User: The target is the small subunit of an NADH-dependent nitrite reductase from Actinomycetes, and the binder is a 94-residue miniprotein.

Target sequence: MTVIDSRPVASHSTDRWVPAARLDFLVPGRGAAVLLPNGRQVAVFRLSDDSVYAVDNIDPFGCAAVMSRGLVGDRAGEPTVASPLLKQVFSLVDGRCLDEPTVILDTYEVRVRDGLIAVADRPRTSGTEYSTP

Starting binder: SGMEINVYIKIDSKGDLRIAYILSSNKYDEEFLKAIDKHFDDSMKEAKKIAEKNGLKIIRFKKAPTTKEDFEKLKKKNPKYKARALIAFRFRKR

Modelled complex:
């Protein structure tokens, strides 16, 4: 299990980018878990073409932080990851579960600059509504 | 062809109602972007009606469109690749 300890940048950043890992640290076709300062766990994957994707590390079916150990695949040119626990397959692009479309895995914006991967500290998806007692 | 919407509804293992809309398009253009916004607004209004009528609250919603960068990259690899926007709601009893 690979866990990368990410530390916040000291300077104020309007982009809210968290340094996660060097690109060359990731094995192509493999993922690594990144713990963000806000407590979120993100699974970061490097593909064979050096594109990088990031999704929530929590498997929504098993409620366990395991997605970074998932099996990377491809469905008609779209990169995917299969959970190591329950084998559900998710798009790395938009987080949709291919076999259960009502379940969507959060995705995160990722950038690579000077060999360093950085992850947005909040998922791409918008909005949550809760009732307070 | 053009744009289509698929709707999925399920009661999950915790008893929460889940509704997802998947809008897809062969083109990443202004028409697609406008359709995302319109469908999100319409589905949010409907989700609120569902919650009110059934004694539910919306505990999570998501709006997750494919980025233009990802669409262009993946379309090169697969000409049949479609842009998507995922709009999903999760409801729980009040």
């Amino acid at each position: 299990m690979t866990v990368i300890d990410s530390r916040p940048v000291a300077s104020h950043s309007t982009d809210r980018w968290v340094p996660a890992a060097r690109l060359d640290f990731l094995v192509p076709g493999r993922g690594a878990a990144v713990l963000l300062p806000n407590g979120r766990q993100v699974a970061v994957f490097r593909l064979s073409d050096d594109s990088v994707y990031a999704v929530d590390n929590i498997d929504p079916f098993g409620c366990a932080a395991v997605m970074s150990r998932g099996l990377v695949g491809d469905r008609a040119g779209e990169p995917t990851v299969a959970s190591p626990l329950l084998k559900q397959v998710f798009s790395l692009v938009d987080g949709r579960c291919l076999d259960e479309p009502t379940v969507i895995l959060d995705t995160y914006e990722v950038r690579v600059r000077d060999g360093l991967i950085a992850v947005a500290d909040r998922p791409r998806t918008s909005g949550t509504e809760y009732s307070t007692p | 062809s053009g744009m289509e919407i698929n709707v999925y509804i399920k009661i999950d293992s915790k008893g929460d109602l889940r509704i997802a809309y998947i809008l897809s398009s062969n083109k990443y253009d202004e028409e697609f972007l406008k359709a995302i916004d319109k469908h999100f607004d319409d589905s949010m209004k409907e989700a609120k009606k569902i919650a009110e009528k059934n004694g539910l609250k919306i505990i999570r919603f998501k709006k997750a469109p494919t980025t233009k960068e990802d669409f262009e990259k993946l379309k090169k690899k697969n000409p049949k690749y479609k842009a998507r926007a995922l709009i999903a709601f999760r409801f729980r009893k009040r």

Where is the site?

Expert: It spans the target's S126–E129 strand and neighboring stretches, including A76–P79, V93–R96 and E100–T107. The binder faces it with four strands and its second helix. All structures and binding outcomes here come from computation, not measurement.

User: How does the binder mutant K10Y/K73F fare? K10, on strand 1, forms a salt bridge with target E100, and K73, on helix 2, hydrogen-bonds to target Y53.

Expert: Predicted affinity falls sharply, and no reliable complex emerges. Losing two polar contacts may be responsible, but the replacements cannot be judged separately. The starting design remains the running best.

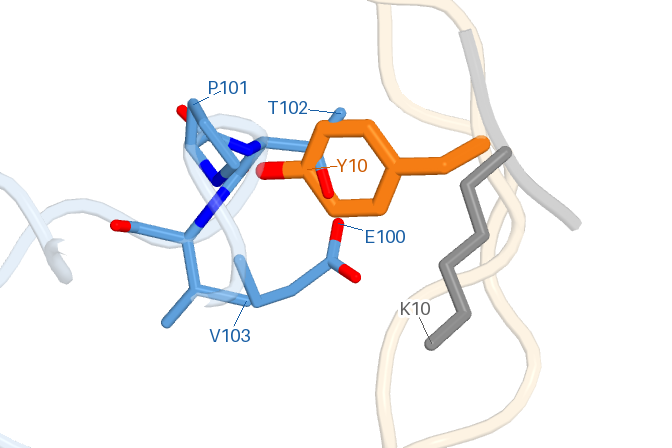
K10Y overlaid on the earlier pose near target E100–V103, with the old side chain gray, the new one orange and target residues blue. These views use one predicted model apiece and draw its polar contacts as dashes; the text counts only contacts that most of the models share.

User: What about R84Q? On strand 4, R84 pairs with target E78 and lies against the like-charged target R96.

Expert: It is predicted to weaken binding greatly, leaving the binder's placement uncertain. Glutamine removes the possible repulsion, but arginine's reach or charge apparently matters more.

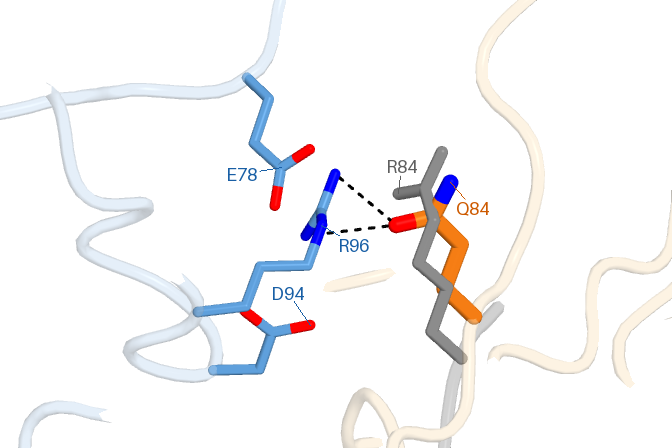
R84Q beside target E78, D94 and R96.

User: And K48E/I58P? K48, on helix 1, has no lasting target contact, while I58, on strand 3, grazes target E129 and Y130.

Expert: Predicted affinity rises, making this the running best. P58 and binder F61 now rest on target Y130, although binder R84 loses its salt bridge. Proline's ring may suit that aromatic surface, but E48, still out of contact, could also contribute.

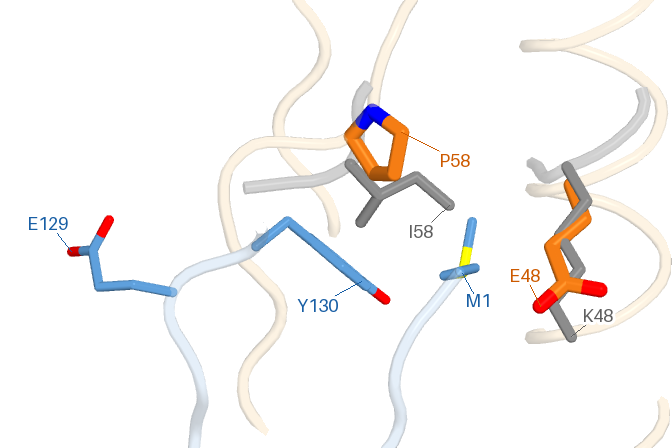
I58P and K48E, shown with target M1, E129 and Y130.

User: In N78V/L86K, loop residue N78 hydrogen-bonds to the backbone of target A76, and L86, on strand 4, contacts target D94, R96 and I104. What happens?

Expert: The pair is strongly disfavored by the calculation, with no dependable pose. Valine lacks a hydrogen-bonding side chain, and lysine brings positive charge near target R96 and nonpolar I104. Either could be costly.

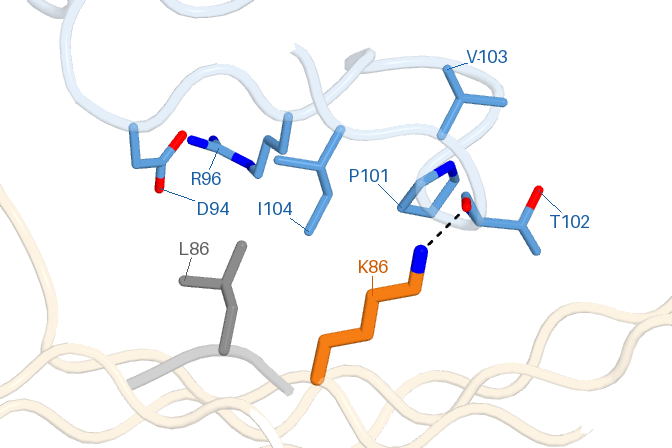
L86K near target D94, R96 and I104.

User: What does A20N/K73V do? A20, on strand 2, sits against target T102, and K73 has its bond to target Y53.

Expert: It is predicted to be very damaging, and the model finds no convincing arrangement. Asparagine may crowd a close fit, or the lysine's bond may be missed.

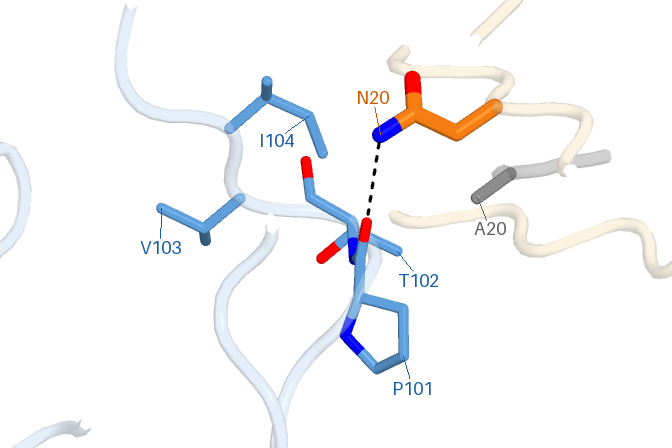
A20N beside target P101–I104.

User: How about K63L? K63, on strand 3, makes a backbone-to-backbone hydrogen bond with target S126.

Expert: It is predicted to be tolerated, with little change, and is not carried forward. Leucine keeps the bond, which needs no lysine side chain, and touches target P8. Binder F40 and D41 also reach target R7, without evident benefit.

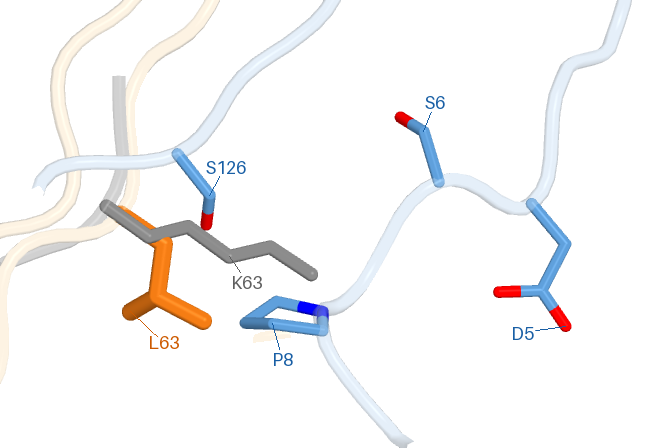
K63L with target D5, S6, P8 and S126.

User: What of K10Y/K77N? K10 pairs with target E100, and K77, on helix 2, with target D49.

Expert: Predicted affinity falls. Y10 packs against and hydrogen-bonds to target E100 and T102, while N77 has no stable contact. The new bonds may not repay two lost salt bridges.

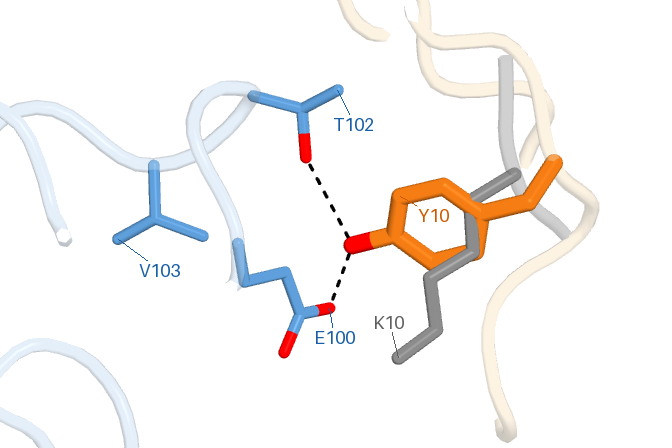
K10Y beside target E100, T102 and V103.

User: And R60S alone? In the running best, this strand 3 arginine forms a salt bridge with target E129.

Expert: The replacement is predicted to strengthen binding and joins the running best. Serine simply lies against target E129, so the salt bridge appears dispensable. The contacts do not explain the gain.

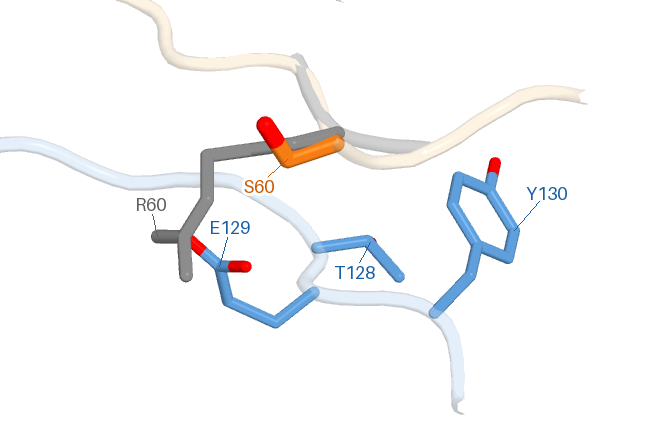
R60S alongside target T128, E129 and Y130.

User: What follows from I9N/L86A? I9, on strand 1, only brushes target T102, while L86 contacts target R96 and I104.

Expert: Predicted affinity holds about level, so the running best stands. N9 remains peripheral, and A86 touches target R96 but not I104. Leucine's full bulk seems unnecessary here, at least in this pairing.

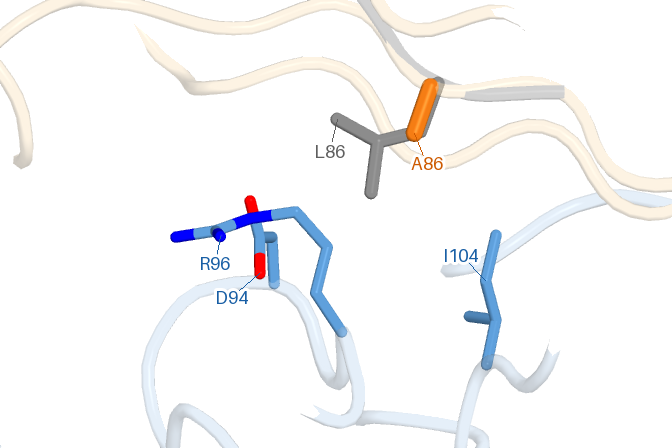
L86A near target D94, R96 and I104.

User: How does N78M/A88L compare? N78 bonds to the backbone of target A76, and A88, on strand 4, lies against target T102 and I104.

Expert: The calculation disfavors it heavily. M78 touches target A76 and G77 without the hydrogen bond, and L88 keeps alanine's partners. Binder K62 loses its bond to target I104, and binder F61 leaves target G127 and T128. The larger leucine may wedge the surfaces apart, though methionine could share responsibility.

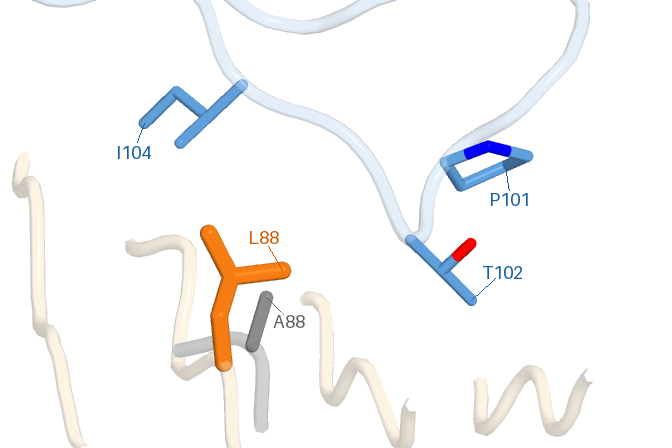
A88L against target P101, T102 and I104.

User: What about K62F/K63L? On strand 3, K62 hydrogen-bonds to the backbone of target I104, forms a salt bridge with target D106 and packs against target T125. K63 pairs with target S126 through its backbone.

Expert: A large loss of affinity is predicted, with no trustworthy pose. Since K63L was tolerated earlier, suspicion falls on phenylalanine, which can make neither of K62's polar contacts.

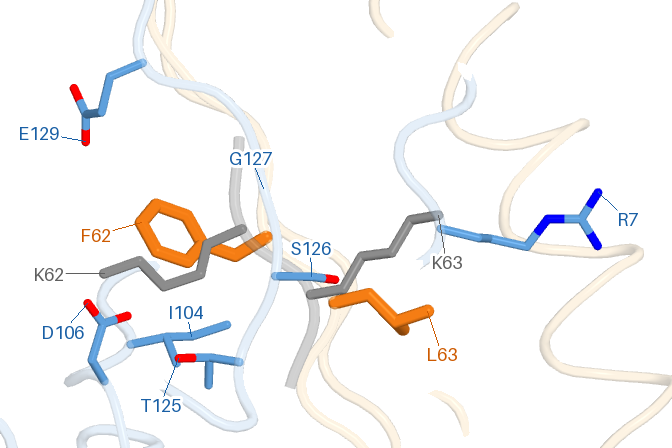
K62F and K63L overlaid on the earlier pose, near target I104, D106 and T125–G127.

User: And K63P/L86F? K63 has that backbone bond to target S126, and L86 touches target R96 and I104.

Expert: This mutant is predicted to weaken binding severely. The binder shifts, F86 meets target D94 and I104, and P63 loses contact. Backbone bonds from binder I59 and F61 to target Y130 and T128 also disappear. Proline has no backbone NH and plausibly disrupts strand pairing, although F86's bulk may contribute.

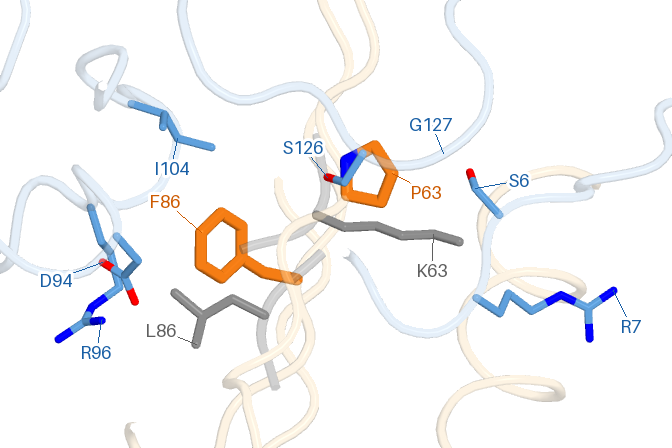
L86F and K63P with target D94, R96, I104 and S126.

User: How does I9A/K63R do? I9 skims target T102, and K63 bonds to target S126 through the backbone.

Expert: It is predicted to be advantageous and becomes the running best. A9 makes no lasting contact, while R63 keeps the backbone bond and adds another hydrogen bond to target S126. Binder P65 gains target D94, and binder N78 loses its backbone bond. Arginine's extra bond may help, but this pair cannot isolate it.

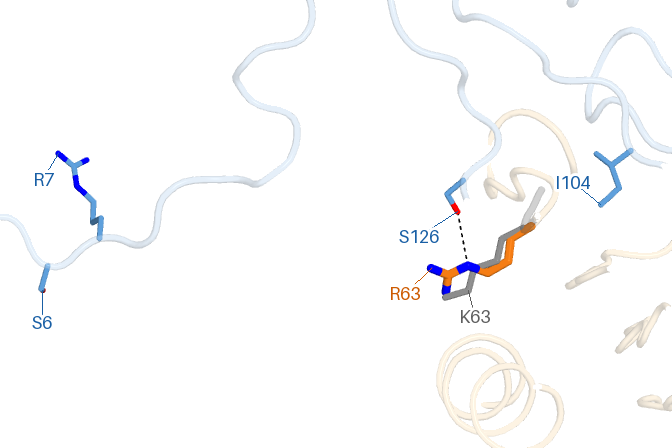
K63R near target S6, R7, I104 and S126.

User: What happens with K62Q/A83F? K62 engages target I104, D106 and T125, whereas A83, on strand 4, has no regular partner.

Expert: Predicted affinity drops steeply. Q62 hydrogen-bonds to both target I104 and D106 but cannot form a salt bridge, and F83 finds no partner. Binder I59 also loses its backbone bond to target Y130. Position 62 may need the charge, although an effect of F83 remains possible.

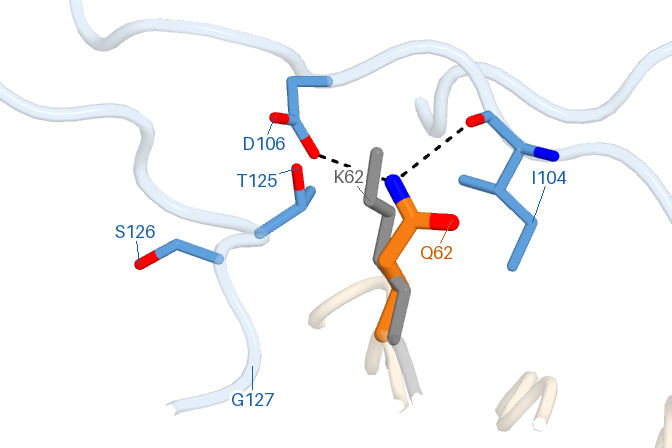
K62Q among target I104, D106 and T125–G127.

User: What about R63L, given R63's two hydrogen bonds to target S126?

Expert: It is predicted to weaken binding. Leucine retains the backbone bond and packs against the serine, but the second bond is gone. Because leucine earlier matched lysine, this suggests that arginine's side chain contributes something both lack.

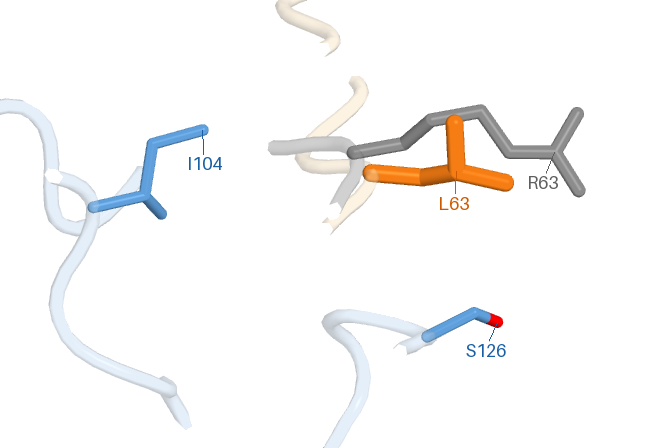
R63L beside target I104 and S126.

User: And K77Y? K77 now rests against target G77.

Expert: The calculation strongly disfavors it. Tyrosine only grazes target D49, and binder P65 loses target D94 and R124. With K77N also part of a disfavored mutant, a flexible, positive side chain may fit best near the acidic target D49.

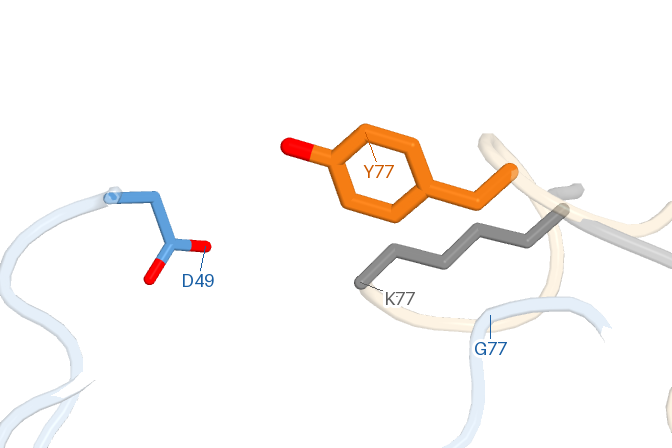
K77Y with target D49 and G77.

User: How does S60M/L74V turn out? S60 touches target E129, and L74, on helix 2, contacts target E78 and V93.

Expert: It is predicted to be tolerated, with no clear gain, and is not kept. M60 still touches target E129, while V74 retains only target E78. Binder K77 regains its salt bridge with target D49, which may compensate. Position 60 apparently need not be small.

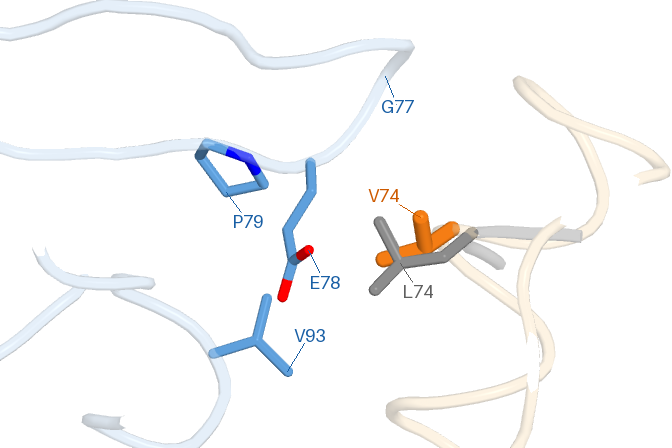
L74V near target G77, E78, P79 and V93.

User: What does K62E do to the site where lysine meets target I104, D106 and T125?

Expert: It is predicted to be highly damaging. Glutamate makes only glancing contacts, losing both the salt bridge and the bond to the target I104 backbone. Repulsion from target D106 is likely, and all three replacements at this position fit a need for positive charge.

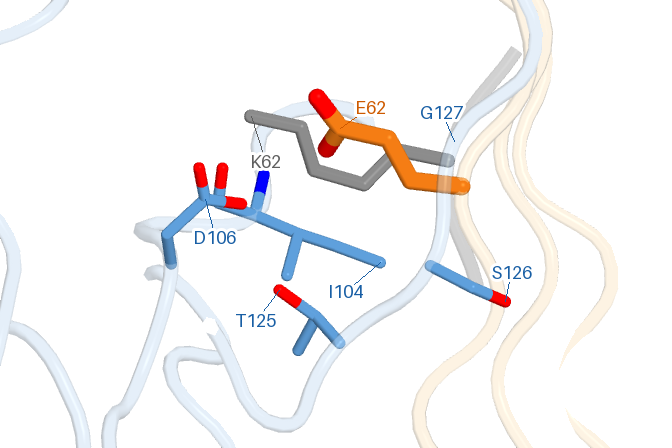
K62E near target I104, D106 and T125–G127.

User: And A20N/R63Y? A20 lies against target T102, and R63 bonds twice to target S126.

Expert: Predicted affinity falls a long way. The binder moves, with N20 contacting target I104 and bonding to the backbone of target P101. Y63 loses both bonds and just brushes target T125. Both A20N mutants fare badly, hinting at limited room, but neither tests it alone.

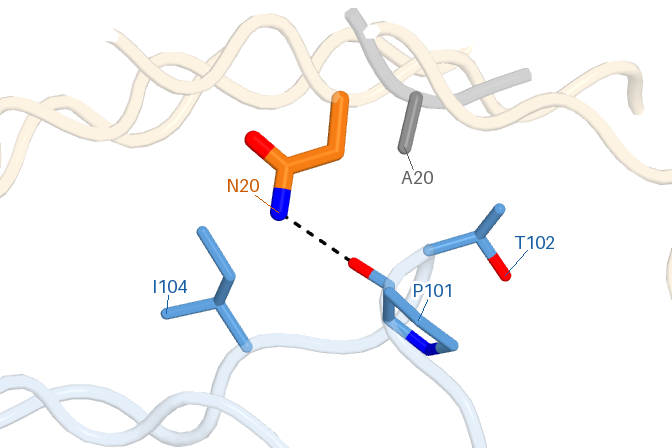
A20N with target P101, T102 and I104.

User: Which design is best overall?

Expert: The one carrying I9A/K48E/I58P/R60S/K63R. Its predicted binding is much stronger than the starting design's, and its interface is modelled with confidence.

Final binder: SGMEINVYAKIDSKGDLRIAYILSSNKYDEEFLKAIDKHFDDSMKEAEKIAEKNGLKPISFKRAPTTKEDFEKLKKKNPKYKARALIAFRFRKR

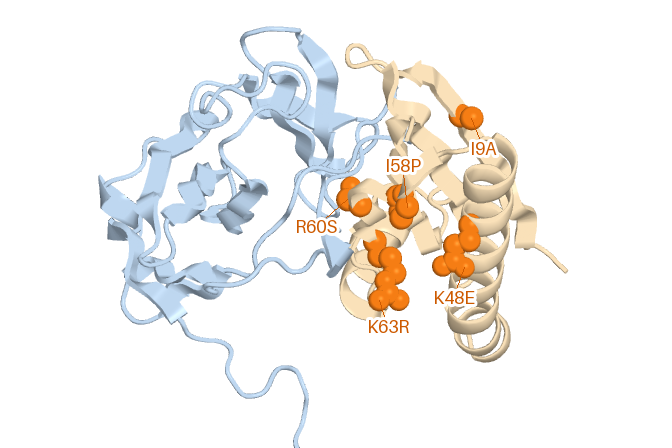
The final complex, with the target pale blue, the binder pale orange and side chains that differ from the start as orange spheres.

User: What does this target want from a binder?

Expert: The predictions favor an intact strand 3, with binder I59, F61 and R63 pairing through their backbones with target Y130, T128 and S126. Along that strand, they favor lysine at 62 for target D106 and the I104 backbone, arginine at 63 for an extra bond to target S126, and uncharged serine over arginine at 60. Proline at 58 may help by packing on target Y130.

Elsewhere on the binder, they favor keeping R84 beside target R96 and K77 near target G77 and D49. Evidence from paired replacements also supports, less firmly, K10 opposite target E100 and small side chains at 20 and 88 against target T102 and I104. Positions 9, 74 and 86 appear to accept smaller residues.

The calculations argue against negative charge at 62, glutamine at 84 and tyrosine at 77, and probably against neutral residues at 62 or proline at 63. Added contacts are no sure gain, especially when strand pairing or the K62 interactions are lost.